The target was a bacterial transcriptional regulator of the Cro/CI family.

Target sequence: MESNISMQDVSKRLSRNLYMMMGTPREDTKKIWKVSELSKASGVTPCVISRIKNDTEGKEKPTIETVVKLAKALNVDPAELLK

Starting nanobody (VHH) sequence: QVQLQESGGGLVQPGGSLRLSCAASGFTFSDHLMYWVRQAPEKGLEWVSTIIGIGDSTYYKDSVKGRFTVSRDNAKNTLYLQMNSLKPEDAAQYYCAKPGYLDDSVLTIEEAIKYRGQGTQVTVSS

Every structure and binding outcome described here was computed, and none was measured.

Round 1 tried I109Y in the binder's CDR3 (residues are numbered sequentially along each chain). The takeaway was that predicted binding deteriorated. I109 had rested against target P25, whereas the tyrosine variant could not be placed with confidence. The larger ring may have been too much for a spot that suited an aliphatic side chain. The starting design remained the template, the best design so far and the basis for the next swap.

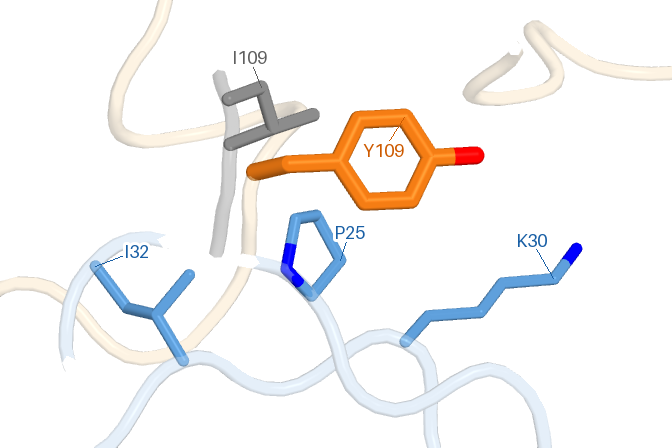
I109Y beside target P25, K30 and I32, with the old side chain in gray, the new one in orange and target residues in blue. The close-ups each come from a single predicted structure, whose polar contacts are dashed; the description keeps to bonds found in a majority of the models.

In round 2, the CDR2 variant I54F was predicted to bind the target about as well as the template. I54 had only grazed target R16, and the phenylalanine packed against it. An aromatic ring can lie comfortably along an arginine, but this closer contact brought no clear benefit, and the swap was set aside.

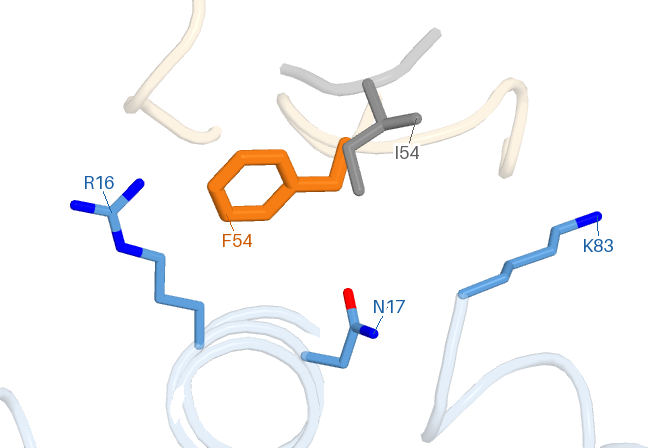
I54F with target R16, N17 and K83, the old binder laid onto the new pose.

Round 3 tested S57N, also in CDR2. Once this swap was made, the binder was expected to hold the target as before. Serine and asparagine, both small and polar, each hydrogen-bonded to target N17 and lay against target M20. They appeared to do the same job, and the template kept S57.

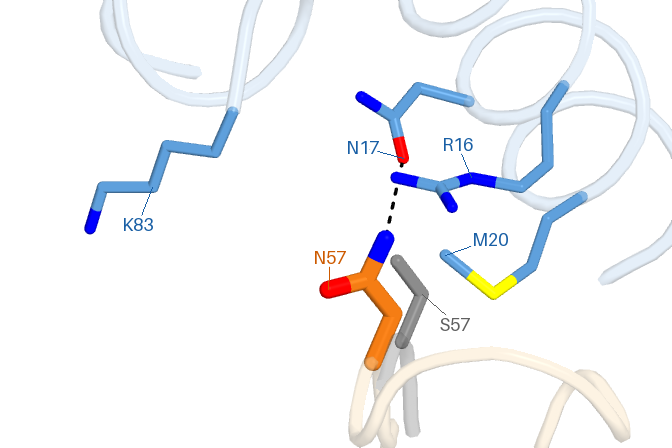
S57N with target R16, N17, M20 and K83.

When L102I was applied to CDR3 in round 4, binding was predicted to weaken. L102 had leaned on the ring of target Y19, but the isoleucine variant gave no reliable bound arrangement. The two side chains have the same size and differ in where they branch, which pointed to shape as the problem. Leucine stayed.

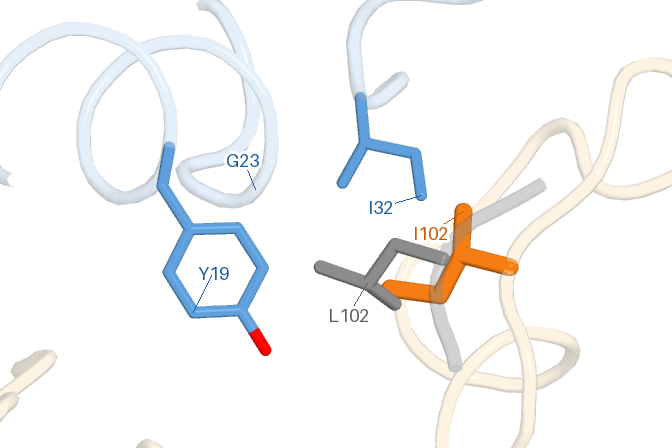
L102I with target Y19, G23 and I32.

For L102V, in round 5, the model expected binding to fall. Again, a complex with leucine against target Y19 gave way to an uncertain placement. Valine, like isoleucine, branches right next to the backbone, so this position may have preferred leucine's more distant branch point. The template was unchanged.

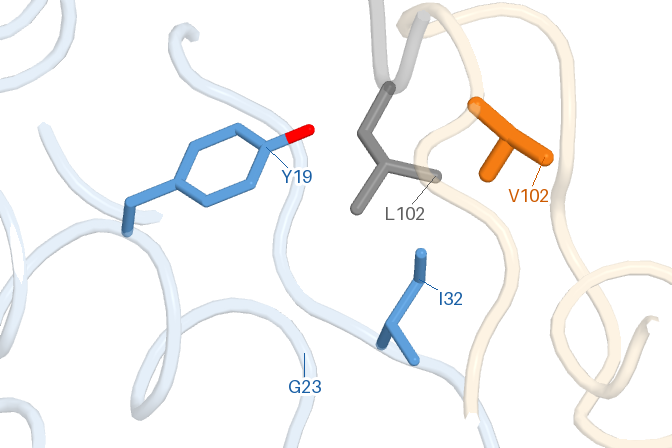
L102V with target Y19, G23 and I32.

Round 6 compared I52N, in CDR2, with the template, and the computed outcome was strongly positive for binding. Both residues packed against target M20, and the only added contact was binder Y35 settling against target G23. So small a change did not explain so large a gain, although a polar amide may have suited the neighborhood of target R16 and N17 better than a hydrocarbon did. I52N was carried forward.

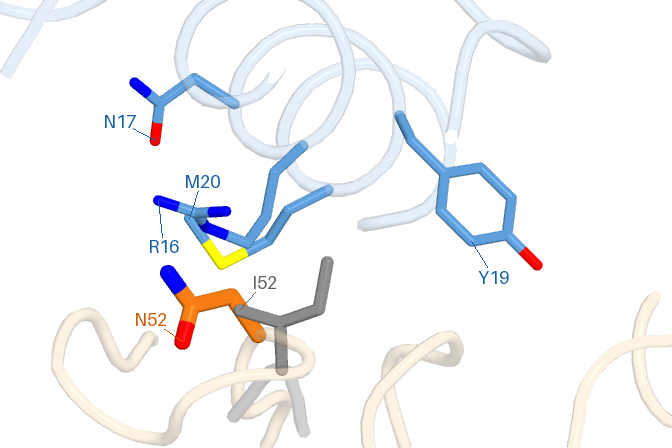
I52N with target R16, N17, Y19 and M20.

Round 7 returned to L102I on the new template, and the takeaway was a decline in predicted binding. Here L102 had only brushed target Y19, G23 and K53. Isoleucine packed against target I32, but binder Y59 lost its contact with target M21, and binder D104 lost its hydrogen bond to the backbone of target V35. The local gain seemed to come at the expense of the wider fit, and the swap was dropped.

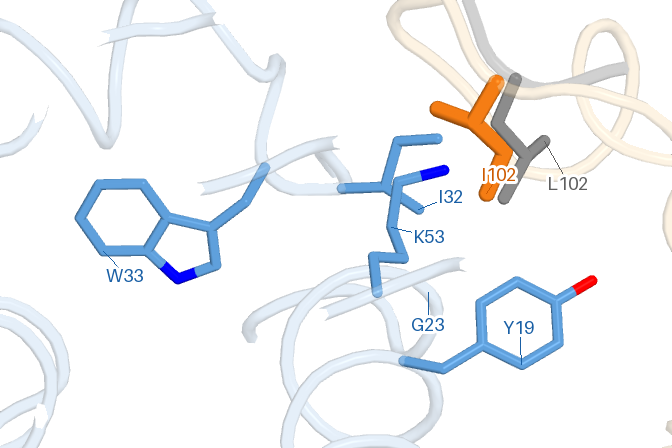
L102I with target Y19, G23, I32, W33 and K53.

In round 8, the CDR3 variant L107Y bound the target about as well as the template in the model. Tyrosine preserved leucine's contact with target K34 and its backbone-to-backbone hydrogen bond with target I32, and also reached target K31. Extra contact with a flexible lysine was apparently worth little, and the swap was not kept.

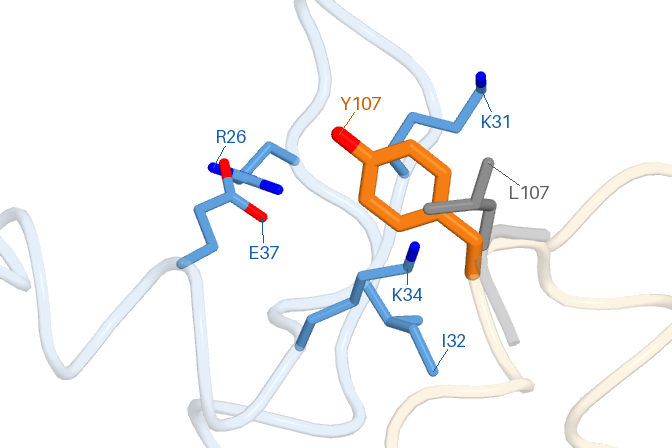
L107Y with target R26, K31, I32, K34 and E37.

Round 9 brought T50M to CDR2. Once it was in place, the binder was predicted to hold the target far more loosely. The hydroxyl of T50 had hydrogen-bonded to target T24, while methionine yielded no trustworthy complex. Methionine lacks that hydroxyl and is much longer, so lost bonding and crowding were both plausible causes. The template retained T50.

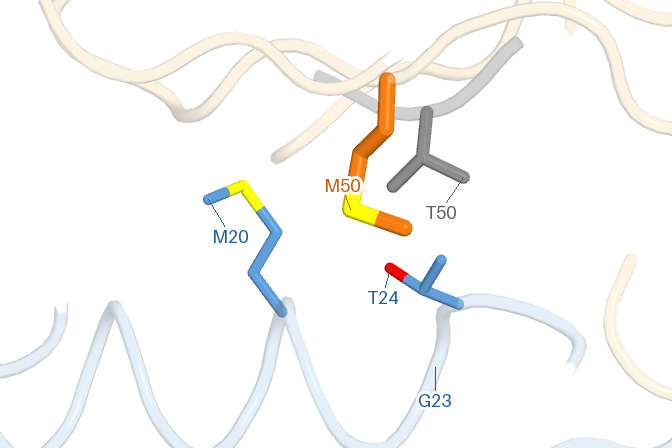
T50M with target M20, G23 and T24.

When L107S was applied in round 10, the modelled grip on the target strengthened. Serine kept the backbone hydrogen bond with target I32 but gave up the packing against target K34, and binder L33 lost contact with target M20. These losses did not account for the improvement. Leucine, tyrosine and serine all made the same backbone bond, which suggested that bulk was dispensable here. L107S joined I52N in the template.

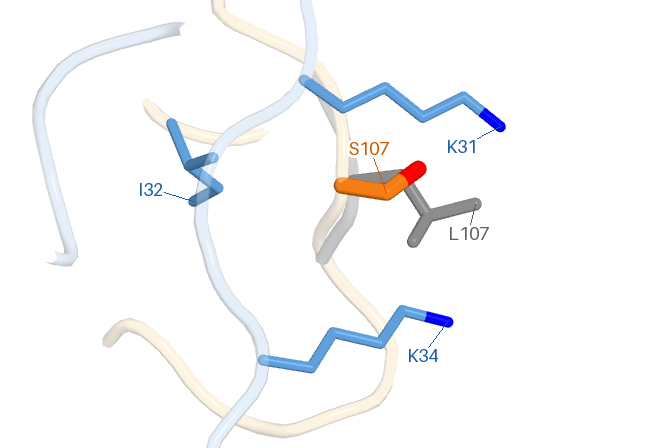
L107S with target K31, I32 and K34.

For V106W, the neighboring CDR3 swap tried in round 11, the model expected affinity to drop. Valine had made only glancing contact with target I32 and K34. Tryptophan lay against I32, but binder L102 lost its own contact with that residue, and binder D104 lost a backbone hydrogen bond to target K34. The large ring may have displaced its neighbors, and V106 stayed.

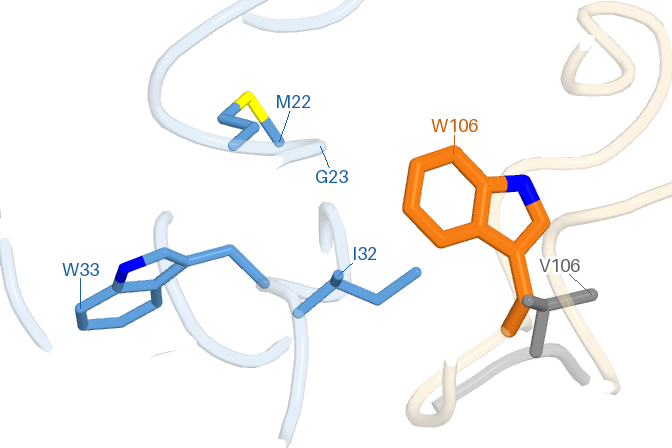
V106W with target M22, G23, I32 and W33.

Round 12 set I54F against the current template, and the computed outcome was positive for binding. Isoleucine had packed against target R16 alone, whereas phenylalanine spread over K12, R13 and R16 on the target helix. The backbone of binder S30 gained a hydrogen bond to R16, and binder D31 gained a salt bridge with R16 and a contact with target T56.

The same swap had been neutral in round 2, so its value seemed to depend on I52N, L107S or both. A swap can therefore deserve a second test after the template changes. I54F was carried forward.

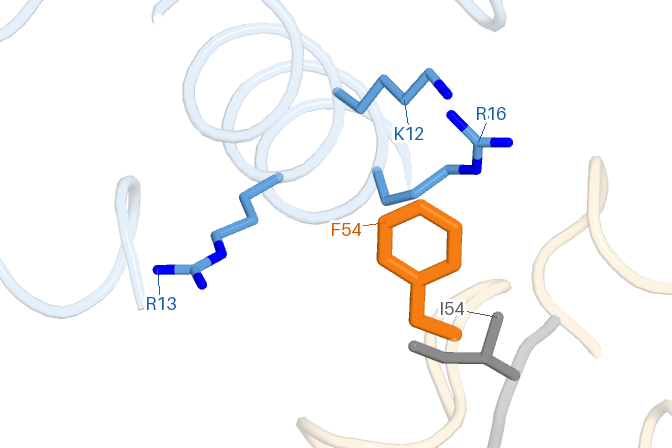
I54F with target K12, R13 and R16.

Round 13 moved to CDR1 with H32S, and the takeaway was poorer predicted binding. H32 had hydrogen-bonded to target Y19, but the shorter serine found no lasting partner. Although binder L102 picked up contact with Y19, binder S30 and D31 lost their bonds to target R16, and binder T50 came away from target M20. Histidine probably helped to position CDR1 as a whole, and it was retained.

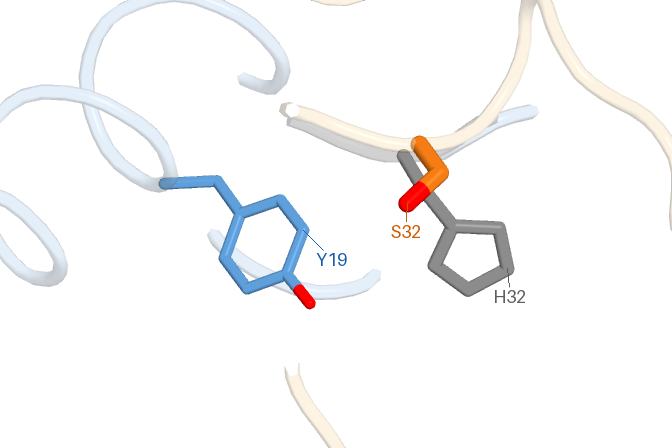
H32S with target Y19.

In round 14, the CDR2 variant Y59P was predicted to bind the target worse. Tyrosine had covered target M20, M21 and T24. Proline reached only M20 and T24, and binder S57 also lost touch with M20. A broad aromatic ring likely suited this methionine-rich patch better, and proline may have strained the backbone too. The template kept Y59.

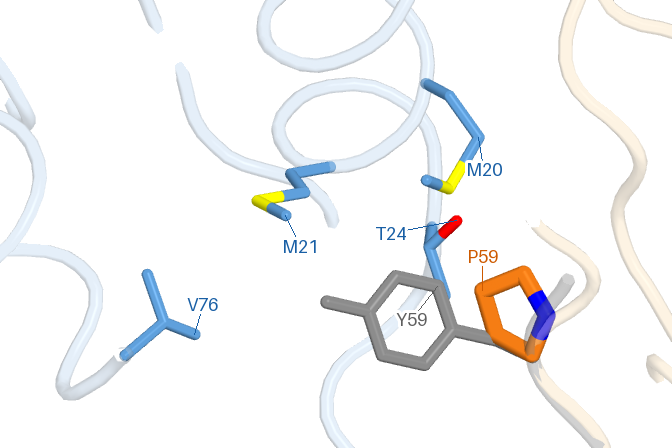
Y59P with target M20, M21, T24 and V76.

Round 15 tested S57V. With this swap made, the binder was expected to hold the target much more loosely. Valine touched target M20 just as serine had, but contacts shifted elsewhere. Binder S30, D31 and H32 lost their respective links to target R16, T56 and Y19, while binder G100 and L102 engaged Y19, and the L102 backbone bonded to target K53.

Since asparagine had been tolerated on an earlier template, valine's branching or lack of polarity seemed a likelier cause than its size. The swap was rejected.

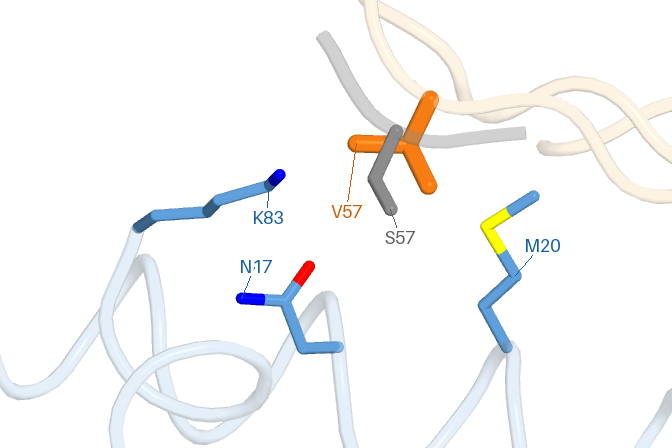
S57V with target N17, M20 and K83.

When S30Y was applied to CDR1 in round 16, binding was predicted to persist unchanged. Both residues hydrogen-bonded to target R16 through their backbone, which probably explained why such different side chains were interchangeable. S30 stayed in the template.

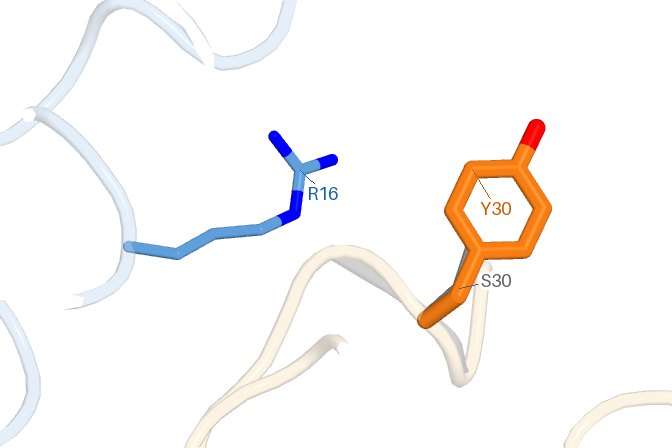
S30Y with target R16.

For N52F, in round 17, the model expected binding to fall sharply. In this template, N52 packed against target R16 and M20 and hydrogen-bonded to target N17. Phenylalanine kept the packing and added target Y19, but could not make the hydrogen bond. Binder L102 gained contacts with target Y19 and K53, as did binder V106 with target I32, while binder S30 and D31 lost their hold on R16, and D31 left target T56.

As in round 15, gains in CDR3 did not appear to make up for losses in CDR1. With both isoleucine and phenylalanine faring far worse than asparagine, position 52 seemed to favor a compact polar residue, and N52 was kept.

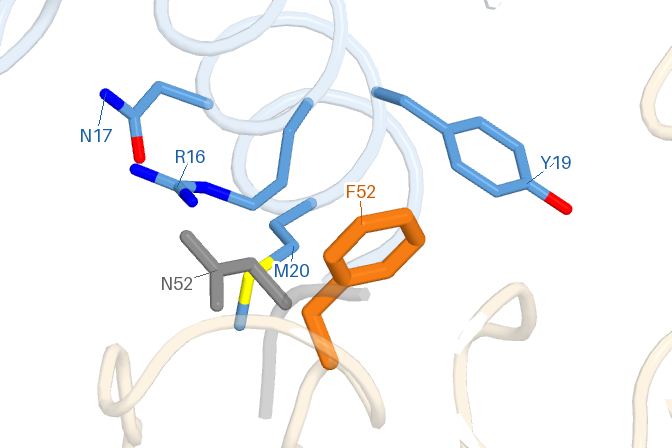
N52F with target R16, N17, Y19 and M20.

The best design overall carried I52N, I54F and L107S. It was predicted to bind far better than the starting nanobody, and its interface was modelled with confidence.

Final sequence: QVQLQESGGGLVQPGGSLRLSCAASGFTFSDHLMYWVRQAPEKGLEWVSTINGFGDSTYYKDSVKGRFTVSRDNAKNTLYLQMNSLKPEDAAQYYCAKPGYLDDSVSTIEEAIKYRGQGTQVTVSS

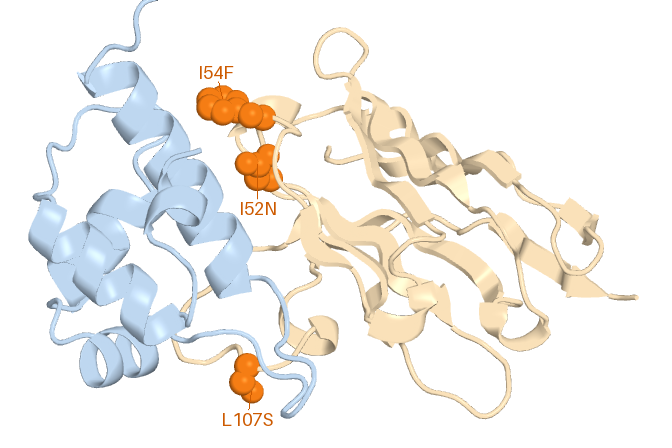
The whole final complex, with the target in pale blue, the binder in pale orange and the side chains changed by I52N, I54F and L107S as orange spheres.

Taken together, the predictions favored a binder that gripped the target's helical stretch from K12 to M21 with both CDR1 and CDR2. That meant a compact amide at binder position 52 beside target N17 and, with the other two swaps present, an aromatic ring at 54 across target K12, R13 and R16. In CDR1, the backbone at 30 and the acidic D31 held target R16, while H32 bonded to target Y19. Around target M20 and T24, the favored binder residues were a short, hydroxyl-bearing threonine at 50, a small polar residue at 57 and a broad tyrosine at 59.

Along the adjoining target loop, the predictions favored leucine at binder position 102, a modest valine at 106, a small serine at 107 bonding through its backbone to target I32, and isoleucine at 109 against target P25. Binder L33, Y35, W47, K61, D62 and D104 also formed part of the interface, although, like D31, they were never varied.

The predictions disfavored hydrophobic residues at binder position 52, valine at 57, branching next to the backbone at 102, serine at 32, proline at 59, and the bulkier replacements tried at 50, 106 and 109. Added packing was a poor guide to predicted affinity, especially when it came with the loss of the bonds between CDR1 and target R16.